# Reshaping an antibody against an archaeal helix-turn-helix protein

The target is an archaeal protein containing a helix-turn-helix type 11 domain. The site is mostly helical and rich in positive charge, with an exposed glutamate and some nonpolar surface that extends into the neighbouring loops.

Target sequence: MLISIKMNVETKLKIFGMINENDLIGLSIRSIMRKSGLPKSTIQDYVRGLENVGKIKRIIRRGKRYYVGSAHYIK

Starting antibody Fv: VH: EVQLVESGGGLIQPGGSLRLSCVVSGFTVSNNLMSWIRQAPGKGLEWVSVIFVAGGTSYADSVKGRFTISRDSSQNTLYLQMNSLRAEDTAVYYCARDADPRNAWGQGTLVTVSS VL: DIQMTQSPSPLSASVGDRVTITCQASQDISSELNWYQQKPGKAPKLLIHDASSLGAGVPSRFSGSGSGTDFTFTISSLQPEDIATYYCQQLYSNSHTFGGGTKVEIK

Structure prediction before any mutation:
Amino acid sequence: MLISIKMNVETKLKIFGMINENDLIGLSIRSIMRKSGLPKSTIQDYVRGLENVGKIKRIIRRGKRYYVGSAHYIK
Amino acid sequence: EVQLVESGGGLIQPGGSLRLSCVVSGFTVSNNLMSWIRQAPGKGLEWVSVIFVAGGTSYADSVKGRFTISRDSSQNTLYLQMNSLRAEDTAVYYCARDADPRNAWGQGTLVTVSS
Amino acid sequence: DIQMTQSPSPLSASVGDRVTITCQASQDISSELNWYQQKPGKAPKLLIHDASSLGAGVPSRFSGSGSGTDFTFTISSLQPEDIATYYCQQLYSNSHTFGGGTKVEIK
């Protein structure tokens, strides 16, 4: 039985919660770093994991990348 | 509807301690960067402390070692424990959702440190 | 810590004037700067975030610009309700320091 040690479940839930509460606005990687207090590489790993399982979506706004909760994504 | 309500301010002697509370509704404290900001009477805004979503903290040099920011997810409440109070700590203390485009500040609670 | 220097303070202007407030950081803070308005007896209100992005519900007469160390906040046509003190705040470091404030008065 392989347990994923790469991601802390509590921290992942907090990062998702943070992104999801910013519904229509979305958060950039820098904003997630600033709010979480975590390094860039750690945030990139959590964000990729959340995106891969469909909890968050990437959007492009004026050439910049933001992440929104999938329930708030507007096509 | 977002509300932040500070409490626990009052009159205290130098060297005393107070615990400020900020009860939040309309968003989750532990999902947000939360801060304390203070304003001495007739003066400008002074950042005091933040607590990051992942649990790290940061303090202004003027309060480091004396003040402790904390939160309680079950009560959706932010705290500021203030020890070894000095006259220069006299201010209105605001809690705020920091670094967020949606403005969210409390009304403030007055702390007066006087002998 | 990063020092934030605001000017002018105070500032007197007439209704309809273009008002400009500047903020200088002691080091490069990229675009990680907010502008707040505070009216007497009230908590501050966020007007501009990330140097130039208008906050929700904020009138378009308010704007911000700059990056690096020099930042500008502008009211394109001063209204009577804009009498307030304005603050910049850097969010680049973990110590979210404020500028000293600029009190805007109607002359």

H: and L: mark heavy- and light-chain residues, and unprefixed residues belong to the target. Numbering runs sequentially along each chain. However plausible they look, all structures and outcomes here are computed, not measured. Each mutant is built on and compared with the reference, the best design so far.

## 1. H:V53→W/L:D50→Y

H:V53, in CDR-H2, rests against K14, M18 and K35 and shares a backbone hydrogen bond with K35. L:D50, in CDR-L2, forms a salt bridge with R34. For binding to the target, the pair is predicted to be highly detrimental.

No reliable bound arrangement emerges. Tryptophan may be too large for the valine's niche, and tyrosine cannot supply the aspartate's charge, so either swap could be responsible. The starting design remains the reference.

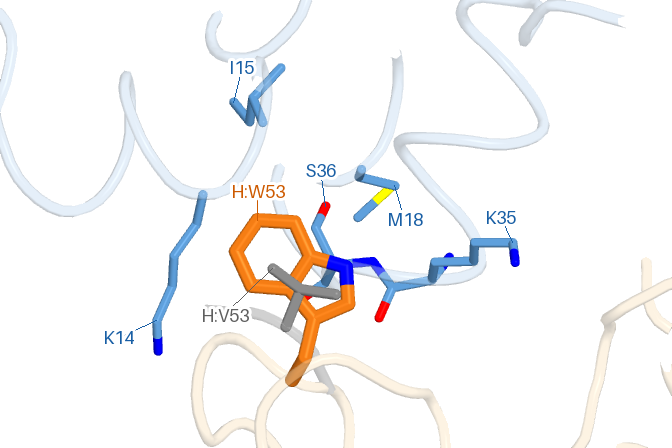
H:V53→W beside K14, M18 and K35, with the old side chain gray, the new one orange and target residues blue. Only one of the repeated predictions is pictured each time, with dashes for its possible hydrogen bonds; the text goes by what most predictions agree on, which may be fewer bonds.

## 2. H:A54→I/H:R102→T

H:A54, in CDR-H2, touches L38 and makes a backbone-to-backbone hydrogen bond with S36. H:R102, in CDR-H3, bonds to the E21 backbone and leans on I25. With these swaps, the binder is expected to end up binding about as well as before.

The isoleucine touches K14, S36 and L38 but lacks the backbone bond, and the threonine makes no lasting contact. Added packing may offset the losses. Neither swap is kept.

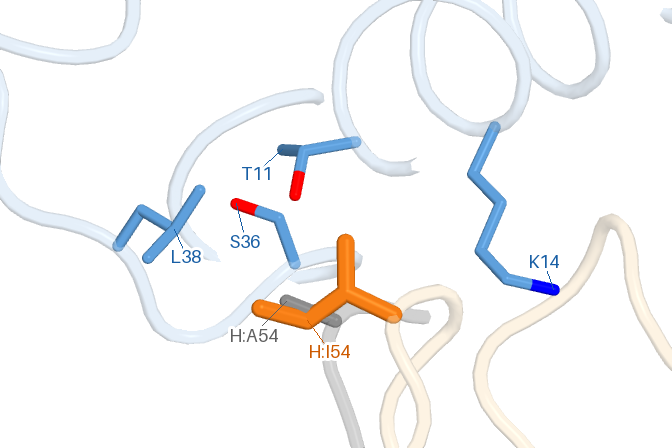
H:A54→I with T11, K14, S36 and L38.

## 3. H:L33→I

H:L33, in CDR-H1, lies against K35. Replacing it with its isomer leaves the antibody a far weaker binder in the prediction.

The mutant cannot be placed on the target with confidence and is dropped. Size and hydrophobicity barely change, which points to shape: isoleucine branches closer to the backbone and may disturb the loop or its fit against K35.

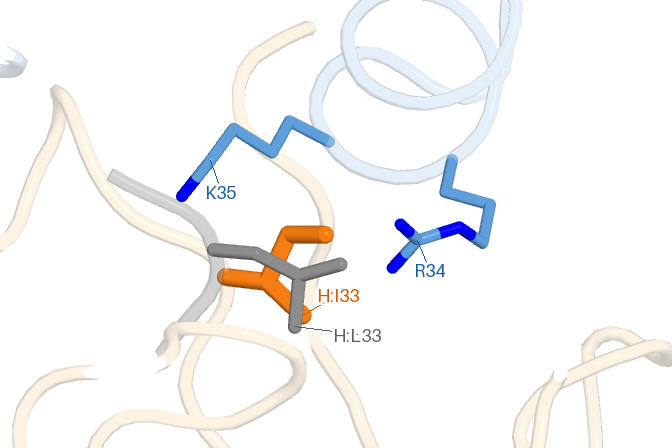
H:L33→I near R34 and K35.

## 4. H:N31→F/H:F52→Q

H:N31, in CDR-H1, touches G17, while H:F52, in CDR-H2, covers S36 and G37. If we introduce both swaps, we see tighter predicted binding.

H:F31 spreads across K14, G17 and M18. Glycine leaves an open patch on a helix, which plausibly suits a flat ring. H:Q52 still touches S36 and G37 and adds a hydrogen bond to the R34 backbone. This mutant cannot tell us which swap helps, and both enter the new reference.

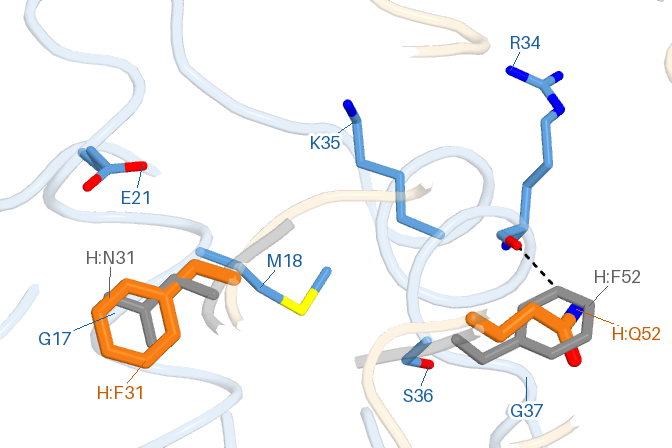
H:N31→F/H:F52→Q with G17, M18, E21 and the stretch from R34 to G37.

## 5. H:F27→S/L:D50→G

H:F27, in CDR-H1, only grazes E21, whereas L:D50 pairs with R34. For modelled binding, this combination is severely detrimental, and it is discarded.

Neither new residue holds a contact, and the antibody shifts on the target. H:R97 now pairs with E21, H:P101 meets N22 and L:S30 bonds to K64, but H:T28 loses its hydrogen bonds to E21 and H:F31 leaves G17. The missing R34 salt bridge is one likely cause. Removing H:F27 may also deprive its loop of internal support.

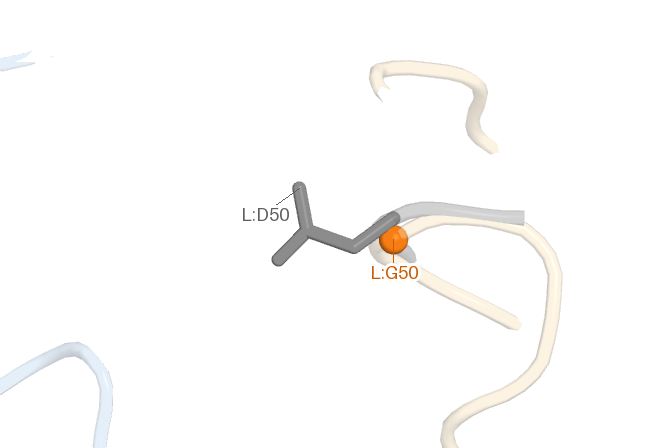
L:D50→G, with the old binder laid onto the new pose and no target residue near enough to draw.

## 6. H:Q52→F

H:Q52 touches S36 and G37 and bonds to the R34 backbone. With phenylalanine restored, the binder ends up binding better, according to the prediction.

The ring covers S36 and G37 without the hydrogen bond, while H:R102 loses its packing against I25 and L:E32 its packing against R30. A broad nonpolar face seems worth more here than a polar bond for which water competes. This mutant becomes the reference. It differs from the start only by H:N31→F, so that swap now earns credit on its own.

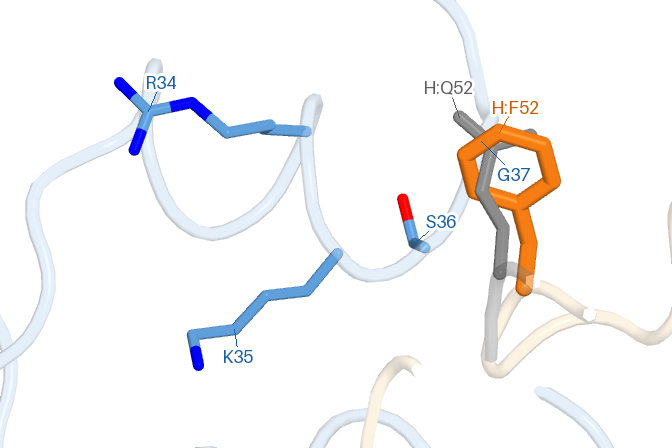
H:Q52→F beside R34, K35, S36 and G37.

## 7. H:L33→Y/L:D50→F

H:L33 contacts K35, and L:D50 balances the charge of the adjacent R34. Putting aromatic rings at both positions leaves a much weaker predicted binder.

There is no dependable pose to inspect. Crowding near K35 and loss of the salt bridge are both reasonable suspects, and the reference stands. Each replacement of L:D50 comes with another swap, so its importance is suggested but not isolated.

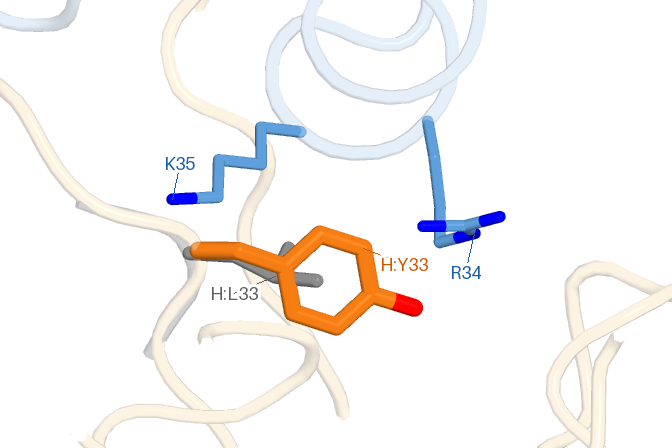
H:L33→Y near R34 and K35.

## 8. L:Y92→E

In the reference, L:Y92 of CDR-L3 just brushes R30. If we introduce glutamate, computed binding holds steady.

L:E92 finds no stable partner and is not kept. An acid looks attractive near an arginine, but a salt bridge needs suitable distance and direction, which this position apparently does not offer.

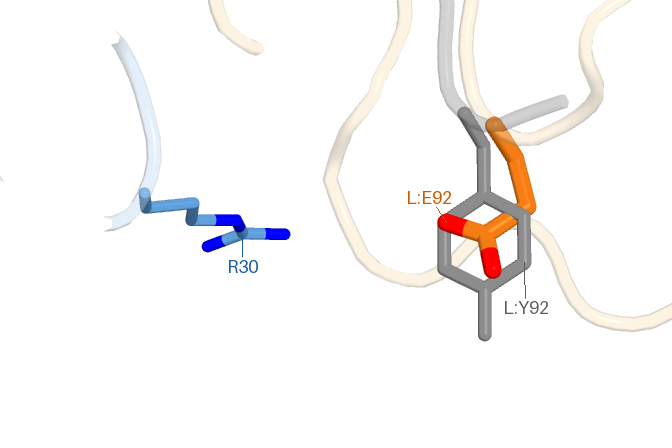
L:Y92→E with R30.

## 9. H:T28→H/L:L91→Y

H:T28, in CDR-H1, hydrogen-bonds to E21 through both backbone and side chain. L:L91, in CDR-L3, scarcely reaches R34. For binding to the target, the pair is predicted to be neutral.

Histidine retains only the backbone bond, while tyrosine settles against R34. A small loss and a small gain may cancel, or neither may matter much. The reference is unchanged.

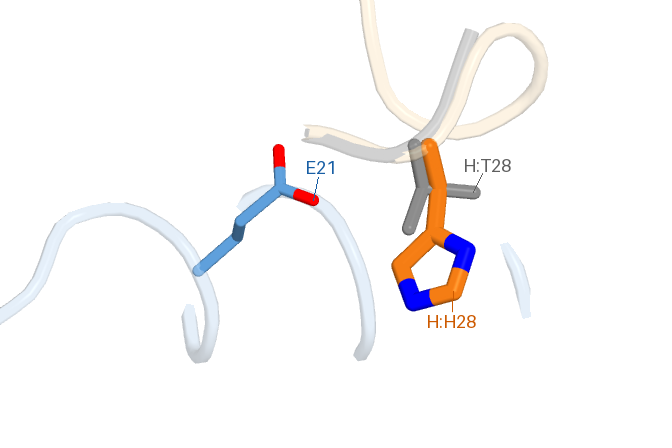
H:T28→H beside E21.

## 10. H:F52→T

The H:F52 ring lies over S36 and G37, where a target helix gives way to a loop. With threonine here, the binder is expected to end up binding worse.

H:T52 touches both residues and even bonds to the S36 backbone. As with glutamine, the added bond probably fails to repay the loss of the ring's surface. Phenylalanine stays.

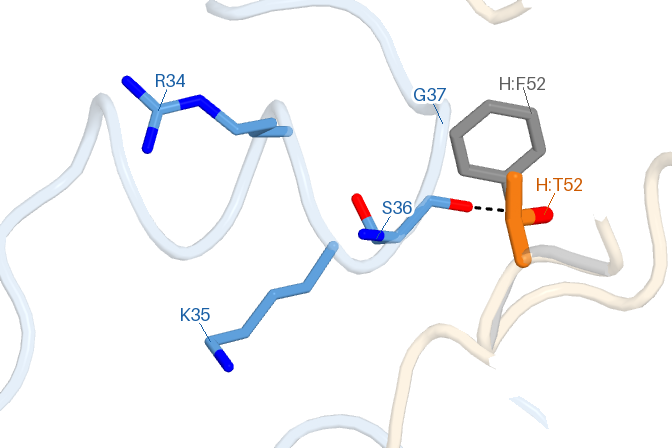
H:F52→T with R34, K35, S36 and G37.

## 11. H:F52→W

This swap enlarges the aromatic group over S36 and G37. It leaves the antibody a weaker binder, as modelled.

Tryptophan keeps those contacts, reaches K35 and bonds to the R34 backbone, so the contacts alone do not explain the result. Its bulk may carry a cost in fit. The reference again keeps phenylalanine.

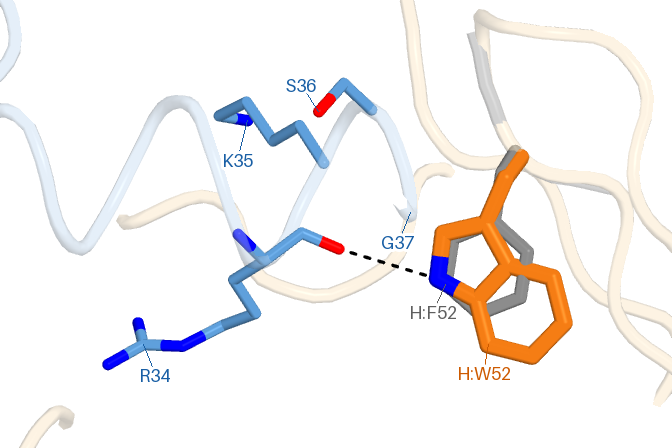
H:F52→W alongside R34, K35, S36 and G37.

## 12. H:A54→I

H:A54, with its backbone bond to S36 and its contact with L38, now changes by itself. If we introduce isoleucine, we see looser predicted binding.

H:I54 touches T11, K14, S36 and L38, but the backbone bond again disappears. H:F31 trades K14 for M18, and L:E32 regains its packing against R30. The larger side chain may pry the backbones apart and compete with H:F31 for K14. Mutant 2 lacks that phenylalanine and also carries H:R102→T, and either difference could explain its neutral result. Alanine is retained.

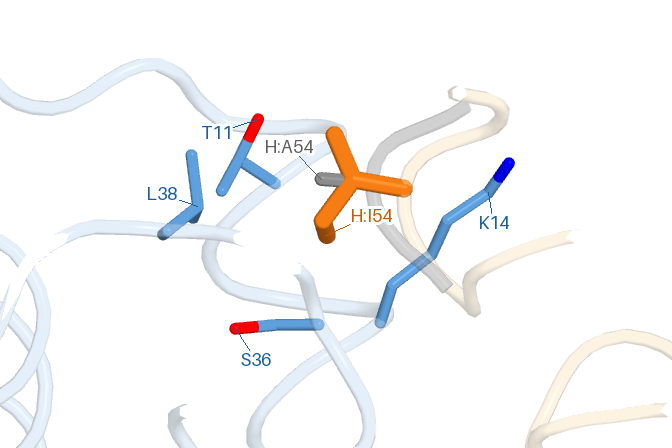
H:A54→I among T11, K14, S36 and L38.

## 13. H:S30→D/H:G56→I/H:P101→Y

H:S30, in CDR-H1, skims K14, while H:G56 in CDR-H2 and H:P101 in CDR-H3 have no persistent target contact. For predicted binding, the three swaps together are beneficial.

H:D30 lies against K14 and forms a salt bridge with it, H:I56 covers G37, and H:Y101 bonds to N22 while resting on I25. Nearby, H:D98 gains a salt bridge with K35 and H:R102 a hydrogen bond to N22, although H:A99 lets go of R34 and K35. The gain plausibly comes from giving underused positions complementary partners, though no single swap can claim it. All three pass into the new reference.

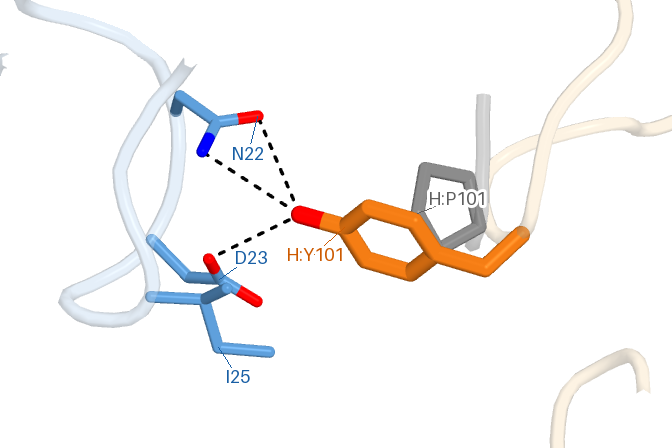
H:P101→Y with N22, D23 and I25.

## 14. H:F31→Y/H:F52→M/H:Y101→P

H:F31 now touches K14, G17 and E21, H:F52 covers S36 and G37, and H:Y101 engages N22 and I25. With all three replaced, the binder ends up binding worse in the computation.

H:Y31 keeps the same partners, and H:M52 adds K35. Proline gives up N22 and I25, and H:D98 loses its salt bridge as H:A99 recovers its backbone bond to K35. The CDR-H3 losses offer a likely explanation, but the other swaps may contribute. None is kept.

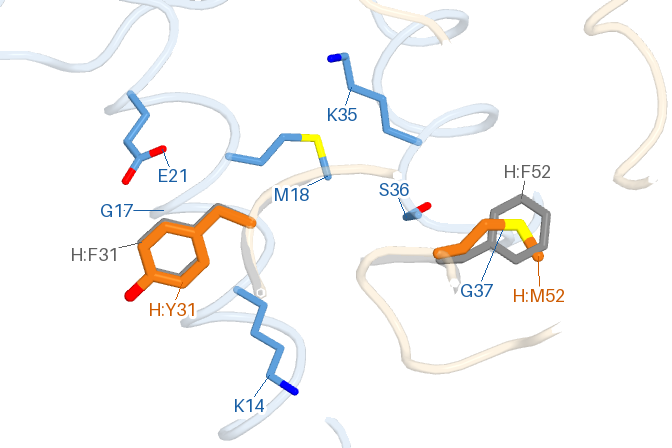
H:F31→Y/H:F52→M with K14, G17, M18, E21, K35, S36 and G37.

## 15. H:F52→L/H:D98→G

H:F52 sits over S36 and G37, and H:D98, in CDR-H3, pairs with K35. These swaps leave a weaker predicted binder, so the reference holds.

Leucine preserves both contacts, but glycine makes none. H:R97 gains a salt bridge with E21, and H:R102 no longer sits near the like-charged K35. Those seemingly helpful changes are presumably outweighed by losing the acid, the ring or both.

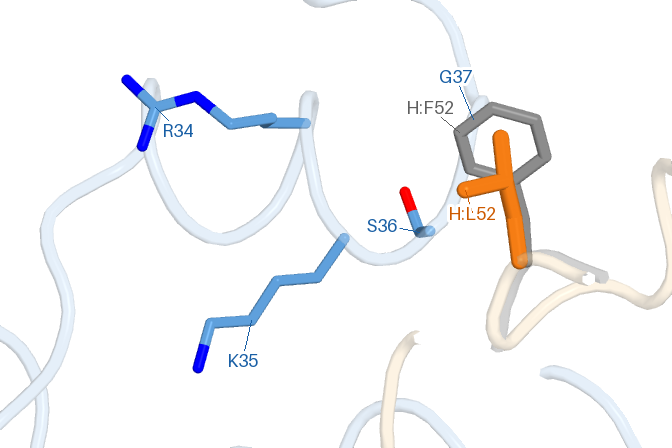
H:F52→L near R34, K35, S36 and G37.

## 16. H:L33→R/H:V53→I/H:A54→N

H:L33 touches K35, H:V53 nestles among K14, M18 and K35, and H:A54 meets L38. The latter two also bond to the target backbone at K35 and S36. If we introduce all three swaps, we see far looser predicted binding.

No trustworthy complex forms in the model, and the mutant is set aside. Arginine may repel K35, and the larger CDR-H2 residues may disrupt the backbone pairing, but their effects cannot be separated.

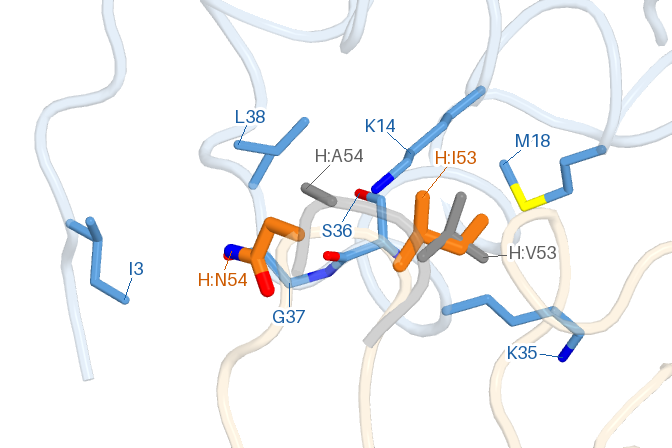
H:V53→I/H:A54→N with K14, M18 and the stretch from K35 to L38.

## The resulting design and what the target wants

The best design is mutant 13, predicted to bind far better than the start. It carries H:S30→D/H:N31→F/H:G56→I/H:P101→Y.

Final sequence: VH: EVQLVESGGGLIQPGGSLRLSCVVSGFTVDFNLMSWIRQAPGKGLEWVSVIFVAGITSYADSVKGRFTISRDSSQNTLYLQMNSLRAEDTAVYYCARDADYRNAWGQGTLVTVSS VL: DIQMTQSPSPLSASVGDRVTITCQASQDISSELNWYQQKPGKAPKLLIHDASSLGAGVPSRFSGSGSGTDFTFTISSLQPEDIATYYCQQLYSNSHTFGGGTKVEIK

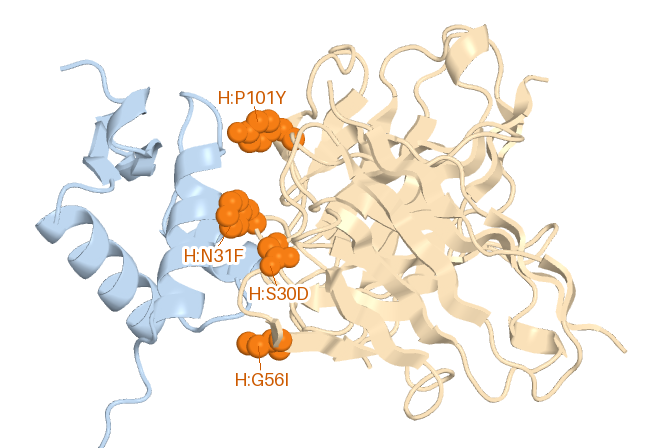
The final complex, with the target pale blue, the binder pale orange and side chains that differ from the start as orange spheres.

The predictions favor acids placed directly against the target's basic residues: H:D30 at K14, H:D98 and H:D100 at K35, L:D50 at R34, and L:E32 at R30 and R34. Support for these comes from contacts and combined swaps, and an unpartnered acid at L:92 adds nothing. Polar H:T28 and H:N32 supply hydrogen bonds to E21.

The clearest preference is for phenylalanine over the target's glycines, with H:F31 on G17 and H:F52 on S36 and G37. Nonpolar H:I56 and aromatic, hydrogen-bonding H:Y101 extend the interface and are favored as a group with H:D30.

Around K35 and S36, the predictions favor keeping leucine at H:33 and the compact H:V53 and H:A54, whose backbones pair with the target's. They argue against extra bulk or altered branching there, against removing paired acids, and against trading the H:F52 ring for an additional hydrogen bond.